# Side-chain replacements in a minibinder for a Bacteroides DUF4143 protein

Target, a DUF4143 domain-containing protein from Bacteroides (possibly one domain of it): MAKCLINMGSRFSIPAVGKALKSNENTVASYLNFLCDSYICVDVRNFSYSLKETSRSQHKCYFIDNGLVSANVFRYSPQSGSALENLVYNELRNKGYMNISFDNSKTECDFLAYKNGKAYGFQVCYELNDMNLKRELYGFELENVMLKKKILLTYNQKETYGDIEVVPFWEWVMSPPFT

Starting minibinder, 75 residues: GAKKELKKFFEEQEKRIKKSKDTPEFFYKLAKEGVEFVEKYGLPKRIGNAFKAINFIKDLKEAEKLKDYILKLVD

Modelled complex:
């Protein structure tokens, strides 16, 4: 059970995890609750306008900053988009952003986060290239949410595409939160 | 206090970098040891995350900026 959830950094559903582990959905849900109640992980939900429609909506789990998170994060090399994504989640919390979610209703936006009643969009992409740039930029095209700022966090790339700022993670860490 | 020990930690790391290349392995070890320092002295998680950011820099100029930032956070 925990081995499957430890590899979380991507979207999952409780039924899909149950199938992969050959376990019923109630057992999987209980394990997720145990991990969250033990403050090992945080369960991040889909923001989608229709979030109330099913109990089978997708989840993401991020490790809370403890010994497990430190060990896992520093072992991942350039292939570790999920490790960078987990660091971004933890830093969003450190900066005081609230109601942190993801949204895949139309596009895939890694983080939708609120501060002082304003919505902010964050995309995480370890390395932007010709194959992924358009998809990552399009991720900010949320339905029914007006984003005050659009920040694309990368390993160490810095660019501007219209109203989207591409910022190296190390620089963003030093910046104050939006007010 | 912790700021004095943090300055010593950085001084030791600067000596190591002068004797070796500024490779990804060095920055990884620096970030790891920095996080361990944060845990040892009970420093805020914000400082730990700042140390983890060292694993995502290109060169020593960026490392110096993060060092200065980290030292300011302990103030």
């Amino acid at each position: 059970m925990a081995k499957c959830l430890i590899n979380m950094g991507s979207r999952f559903s409780i039924p899909a995890v149950g199938k992969a582990l050959k376990s019923n959905e109630n057992t999987v849900a209980s394990y997720l609750n145990f991990l969250c109640d033990s403050y090992i992980c945080v369960d991040v939900r889909n923001f989608s306008y229709s979030l109330k429609e099913t109990s089978r909506s997708q989840h993401k789990c991020y490790f809370i900053d403890n010994g497990l998170v430190s060990a896992n994060v520093f072992r991942y090399s350039p292939q570790s988009g999920s490790a960078l994504e987990n660091l971004v989640y933890n830093e969003l919390r450190n900066k005081g952003y609230m109601n942190i979610s993801f949204d895949n209703s139309k596009t895939e936006c890694d983080f939708l986060a609120y501060k002082n009643g304003k919505a902010y969009g964050f995309q995480v992409c370890y390395e932007l290239n010709d194959m992924n740039l358009k998809r990552e930029l399009y991720g900010f095209e949320l339905e029914n949410v007006m984003l005050k700022k659009k920040i694309l966090l990368t390993y160490n790339q810095k660019e501007t595409y219209g109203d989207i700022e591409v910022v190296p993670f190390w620089e963003w860490v030093m910046s104050p939160p939006f007010t | 206090g912790a700021k004095k020990e943090l300055k010593k930690f950085f001084e030791e790391q600067e000596k190591r970098i002068k004797k070796s290349k500024d490779t990804p392995e060095f920055f990884y070890k620096l970030a790891k040891e920095g996080v361990e320092f944060v845990e040892k002295y009970g420093l805020p998680k914000r400082i730990g995350n700042a140390f983890k950011a060292i694993n995502f820099i290109k060169d020593l100029k960026e490392a110096e900026k993060l060092k200065d930032y980290i030292l300011k956070l302990v103030d």

The site was largely helical. It combined the target's nonpolar Phe74, Leu84, Leu87, Phe169, Trp170, Val173 and Met174 with its polar Asp65, Glu91 and Asn94, and with loop residues Tyr155 and Asn156. The binder faced it with helices 2, 3 and 4 and a connecting loop. All structures and effects on binding described here were computed, not measured.

## Round 1: F56N and Y69S

Binder Phe56, on helix 3, lay against target Leu84, Leu87, Tyr155 and Phe169. Binder Tyr69, on helix 4, touched target Met174 and hydrogen-bonded to the Val173 backbone. With F56N and Y69S in place, predicted binding was weaker than for the starting design, which was retained. The variant could not be placed reliably. Small polar side chains probably covered this nonpolar surface poorly.

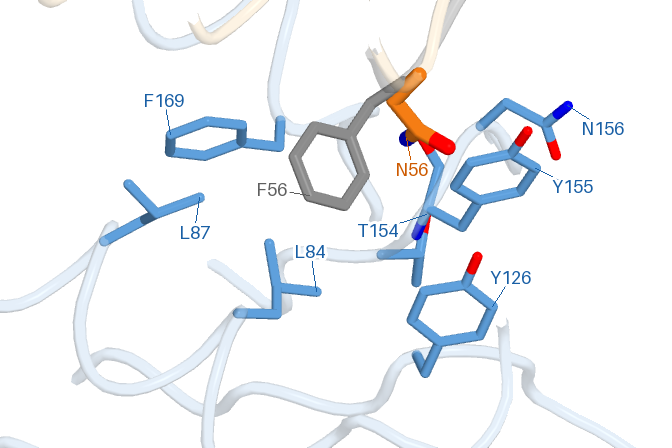
F56N overlaid on the earlier pose near target Leu84, Leu87, Tyr155 and Phe169, with the old side chain gray, the new one orange and target residues blue. The close-ups each come from a single predicted structure, whose polar contacts are dashed; a bond that most other predictions lack is treated as absent in the text.

## Round 2: Y28K and K45S

Binder Tyr28, on helix 2, rested on target Phe74, while binder Lys45, on helix 3, only grazed target Ile64, Asp65 and Asn94. Given Y28K and K45S, the binder was expected to bind far better, and both were carried forward. Lys28 had no stable partner, but Ser45 hydrogen-bonded to target Asn94. A short hydroxyl side chain may have suited that amide better than a flexible lysine, although the contributions were not separated.

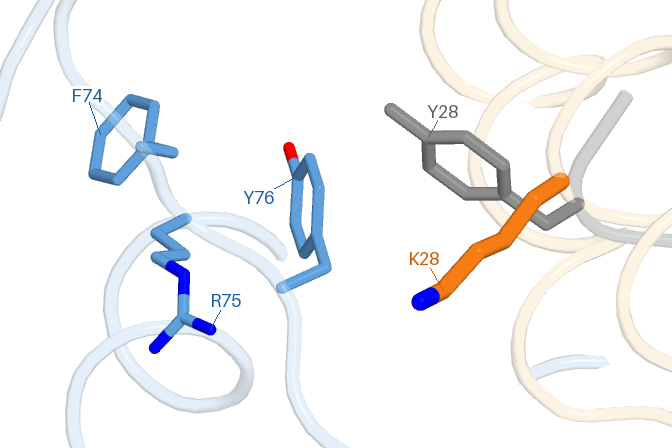
Y28K beside target Phe74, Arg75 and Tyr76.

## Round 3: R46S and I57V

Binder Arg46, on helix 3, contacted target Asn94, and binder Ile57, in the loop, contacted target Trp170. The binder with R46S and I57V was a stronger predicted hit and became the best design so far. Both smaller residues kept their partners, while binder Lys58 left target Asn156. These contacts did not explain the gain.

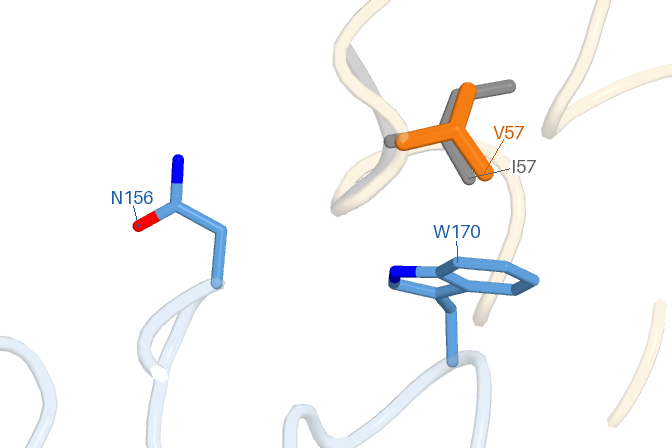
I57V with target Asn156 and Trp170.

## Round 4: S46H and A53F

On binder helix 3, Ser46 touched target Asn94 and Ala53 sat against target Phe169 and Trp170. Versus the best design so far, S46H with A53F was predicted to bind far worse and was discarded. No dependable pose emerged. A phenyl ring may not have fitted where a methyl group already met the target's aromatics, though His46 could also have interfered.

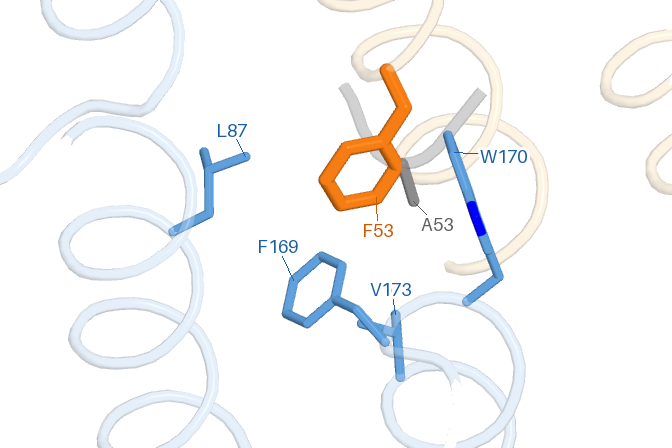
A53F among target Leu87, Phe169, Trp170 and Val173.

## Round 5: S45L and F56I

Binder Ser45 touched target Asp65 and hydrogen-bonded to Asn94; binder Phe56 occupied the pocket of target Leu84, Leu87, Tyr155 and Phe169. For S45L with F56I, the computed verdict was strongly unfavorable, and neither was kept. Leu45 retained the Asp65 contact but could not form the hydrogen bond. Ile56 reached target Tyr155 and Phe169 but neither leucine, suggesting that nonpolar character alone did not fill the pocket. Elsewhere, binder Glu62 gained a hydrogen bond to target Trp170, and binder Tyr69 stopped packing against target Val173.

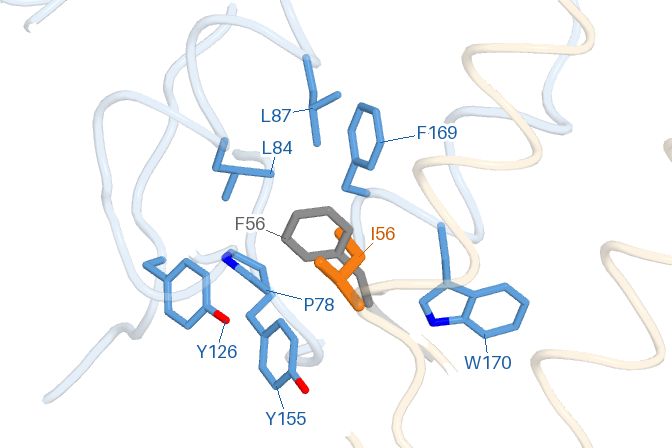
F56I with target Leu84, Leu87, Tyr155 and Phe169.

## Round 6: F56M and L66E

Binder Phe56 sat in its leucine- and aromatic-lined pocket, and binder Leu66, on helix 4, covered target Trp170 and Met174. With F56M and L66E in place, modelled binding was much weaker, and the pair was dropped. The binder's position became uncertain. Methionine lacked the flat ring, and glutamate would have brought charge onto a nonpolar patch; either could have been responsible.

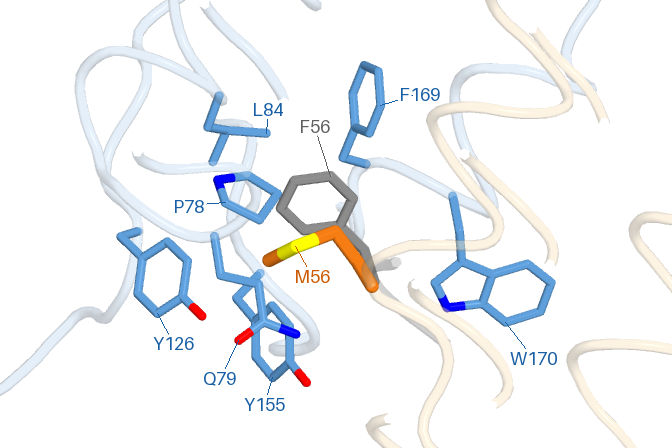
F56M overlaid on the earlier pose near target Leu84, Tyr155 and Phe169.

## Round 7: E39K and E62Q

Binder Glu39, on helix 2, touched target Gly67, and binder Glu62, on helix 4, lay on target Trp170. Given E39K and E62Q, the binder was expected to bind about as well as the best design so far, which stayed unchanged. Lys39 merely brushed Gly67, Gln62 added a hydrogen bond to Trp170, and binder Lys58 returned to target Asn156. The effects may have been small or may have cancelled.

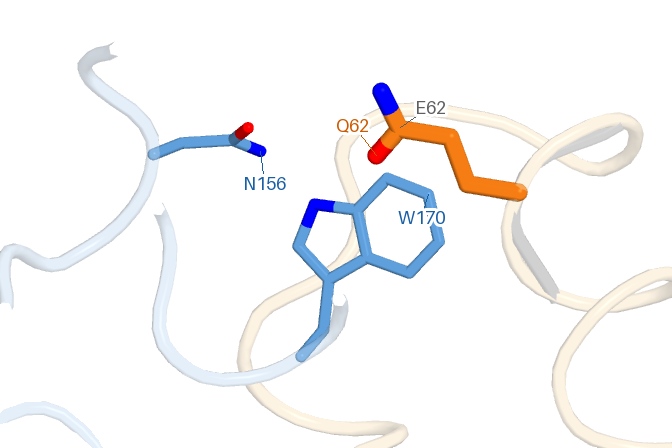
E62Q beside target Asn156 and Trp170.

## Round 8: A53G and L66M

Binder Ala53 met target Phe169 and Trp170, and binder Leu66 met target Trp170 and Met174. The binder with A53G and L66M was a far weaker predicted hit and was set aside. It had no well-defined placement. Glycine removed the contacting methyl group and may have loosened helix 3, while methionine may have packed less firmly than leucine.

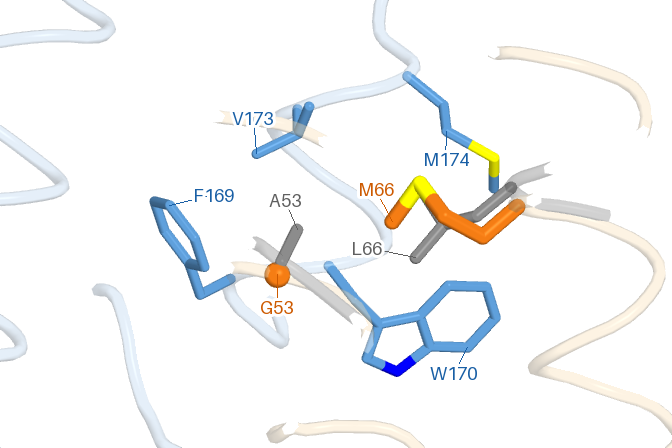
L66M and A53G with target Phe169, Trp170, Val173 and Met174.

## Round 9: A31L and A50S

Binder Ala31, on helix 2, and Ala50, on helix 3, lightly touched target Phe74 and Val173, respectively. Versus the best design so far, A31L with A50S was computed to bind much worse and was not adopted. Leu31 packed against Phe74, and Ser50 remained marginal. Binder Lys58 and Glu62 engaged target Asn156, but binder Lys65 lost target Met174 and binder Leu66 lost target Trp170. The replacements may have shifted helix 4 on its nonpolar patch.

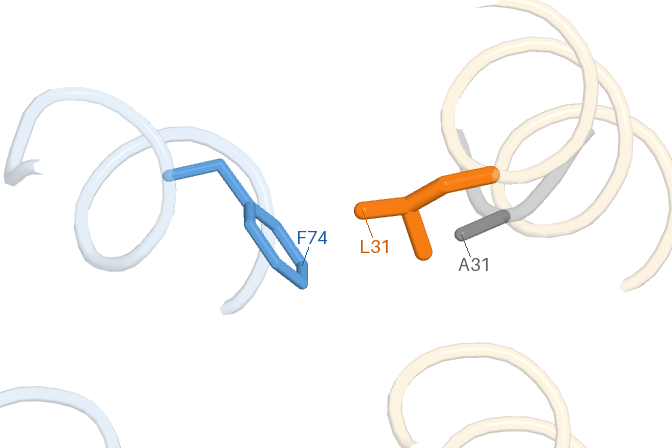
A31L next to target Phe74.

## Round 10: E62S and K65Q

On binder helix 4, Glu62 contacted target Trp170, and Lys65 spanned target Trp170 and Met174. The predicted verdict on E62S with K65Q was unfavorable, so neither was retained. Ser62 still touched Trp170, but Gln65 reached only Met174, and binder Lys52 lost its hydrogen bond to target Ser70. The longer side chains had probably covered the indole ring better.

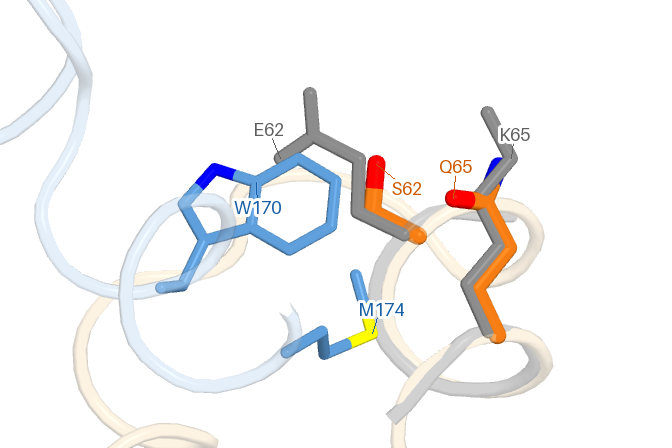
K65Q and E62S with target Trp170 and Met174.

## Round 11: F56R and K65H

Binder Phe56 contacted target Leu84, Leu87, Tyr155 and Phe169, while binder Lys65 lay across target Trp170 and Met174. With F56R and K65H in place, predicted binding fell sharply, and both were rejected. No trustworthy complex was obtained. Burying arginine's charge among leucines was probably costly, and histidine may have lacked lysine's reach.

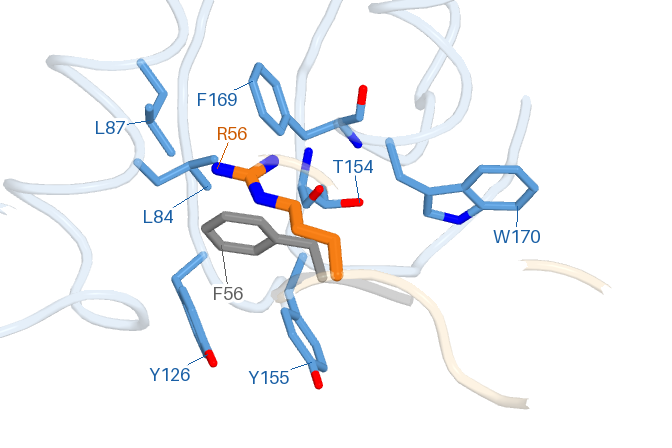
F56R overlaid on the earlier pose near target Leu84, Leu87, Tyr155 and Phe169.

## Round 12: N49L and F56N

Binder Asn49, on helix 3, hydrogen-bonded to target Glu91 and the Leu87 backbone, and through its own backbone to target Asp65. Binder Phe56 held the adjoining pocket. Given N49L and F56N, the binder was expected to bind far worse, and the pair was abandoned. Its docking was unresolved. The replacements plausibly mismatched both surfaces, putting leucine against polar partners and an amide against nonpolar ones.

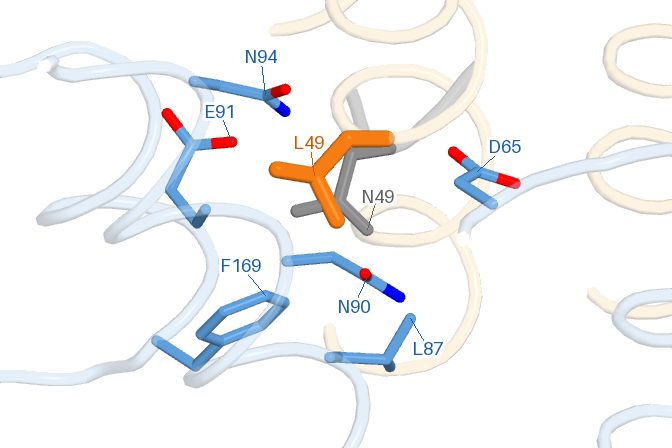
N49L overlaid on the earlier pose near target Asp65, Leu87 and Glu91.

## Round 13: A50Q and A53G

Binder Ala50 skimmed target Val173, and binder Ala53 rested on target Phe169 and Trp170. The binder with A50Q and A53G was a much weaker predicted hit and was not carried forward. Its orientation remained doubtful. Sharing A53G with round 8 implicated the missing methyl group, although glutamine might also have crowded the interface.

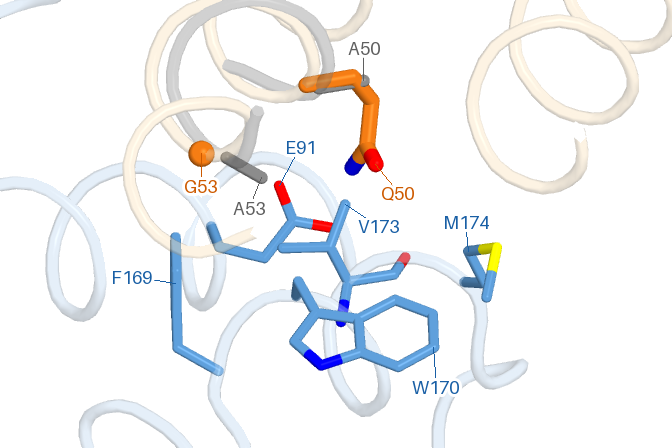
A53G and A50Q overlaid on the earlier pose near target Phe169, Trp170 and Val173.

## Round 14: N49E and F56Y

Binder Asn49 bonded to target Glu91 and the Leu87 backbone, and binder Phe56 packed against target Leu84, Leu87, Tyr155 and Phe169. Versus the best design so far, N49E with F56Y was predicted to bind far worse and was discarded. No convincing arrangement was found. Glutamate would have lost the amide's hydrogen-bond donor and faced acidic Glu91, while tyrosine's hydroxyl may have fitted the pocket poorly.

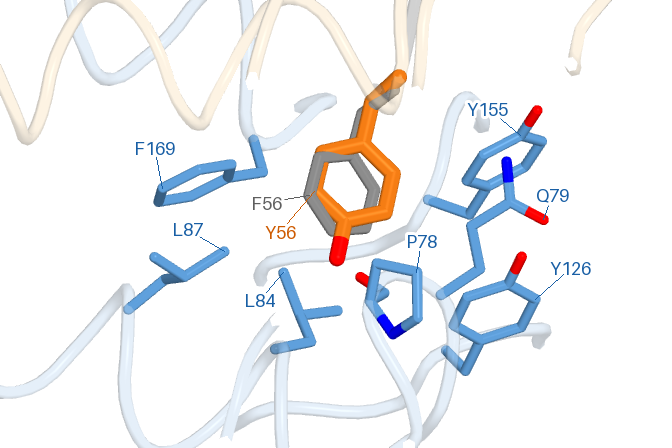
F56Y overlaid on the earlier pose near target Leu84, Leu87, Tyr155 and Phe169.

## Round 15: A50S and A53S

Binder Ala50 sat at the edge of target Val173, with binder Ala53 against target Phe169 and Trp170. For A50S with A53S, the computed verdict was strongly unfavorable, and both alanines stayed. Ser50 still only grazed Val173, and Ser53 touched Phe169, Trp170 and Val173. However, hydrogen bonds from binder Ser45 to target Asn94 and from binder Lys52 to target Ser70 disappeared. Hydroxyls against this nonpolar surface may have unsettled helix 3.

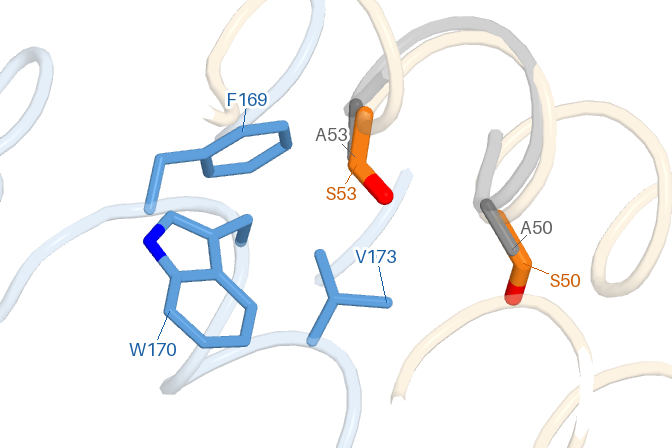
A53S and A50S with target Phe169, Trp170 and Val173.

## Round 16: K52F and E62Q

Binder Lys52, on helix 3, formed a salt bridge with target Asp65, hydrogen-bonded to Ser70 and touched Leu87. Binder Glu62 lay on target Trp170. With K52F and E62Q in place, predicted binding was stronger, and both were kept. Phe52 packed against target Val69, Ser70, Val73, Phe74 and Leu87, and Gln62 hydrogen-bonded to target Asn156 and Trp170. Binder Lys28 and Lys32 also settled onto target Phe74, and binder Val35 onto target Asn66. Nonpolar burial apparently outweighed the lost salt bridge. The neutral result with E62Q in round 7 pointed toward K52F, but neither was tested alone.

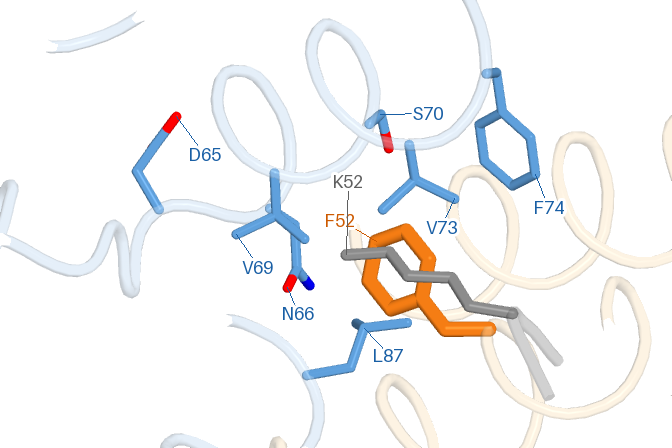
K52F among target Val69, Ser70, Val73, Phe74 and Leu87.

## The final design and what the target favors

The best design overall came from round 16 and carried Y28K, K45S, R46S, K52F, I57V and E62Q. Its interface was modelled confidently, and it was predicted to bind far better than the starting design.

Final sequence: GAKKELKKFFEEQEKRIKKSKDTPEFFKKLAKEGVEFVEKYGLPSSIGNAFFAINFVKDLKQAEKLKDYILKLVD

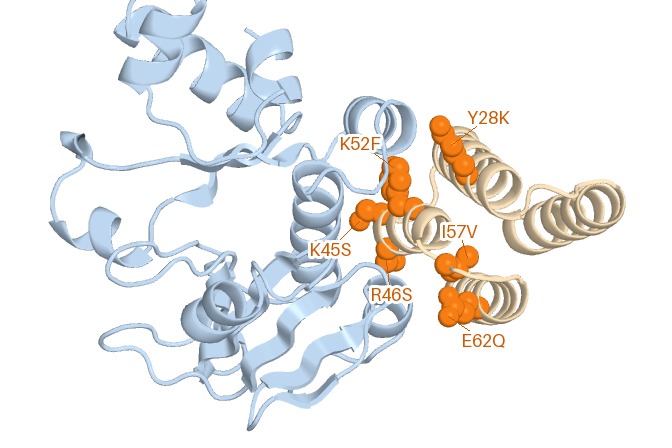
The final complex, with the target pale blue, the binder pale orange and side chains differing from the start as orange spheres.

Because replacements came in pairs, individual preferences remained inferences. The predictions favored a nonpolar center on binder helix 3: Phe52 against target Val69, Val73, Phe74 and Leu87, compact Ala53 against target Phe169, and Phe56 in the pocket of target Leu84, Leu87, Tyr126, Tyr155 and Phe169. Beside it, they favored short polar side chains, with binder Asn49 bonding to target Glu91 and the Leu87 backbone, and binder Ser45 and Ser46 at target Asn94.

Target Trp170 and Met174 appeared best covered by nonpolar or long side chains, supplied by binder Val57, Lys65, Leu66 and Tyr69, with binder Gln62 hydrogen-bonding at the edge. Binder helix 2 added contacts with target Phe74 and Asn66.

The predictions argued against replacing binder Phe56, since every variant carrying Asn, Ile, Met, Arg or Tyr there fared worse. They likewise disfavored designs with Gly, Ser or Phe at binder position 53, Ser or Gln at 50, Leu or Glu at 49, Gln or His at 65, and Glu or Met at 66.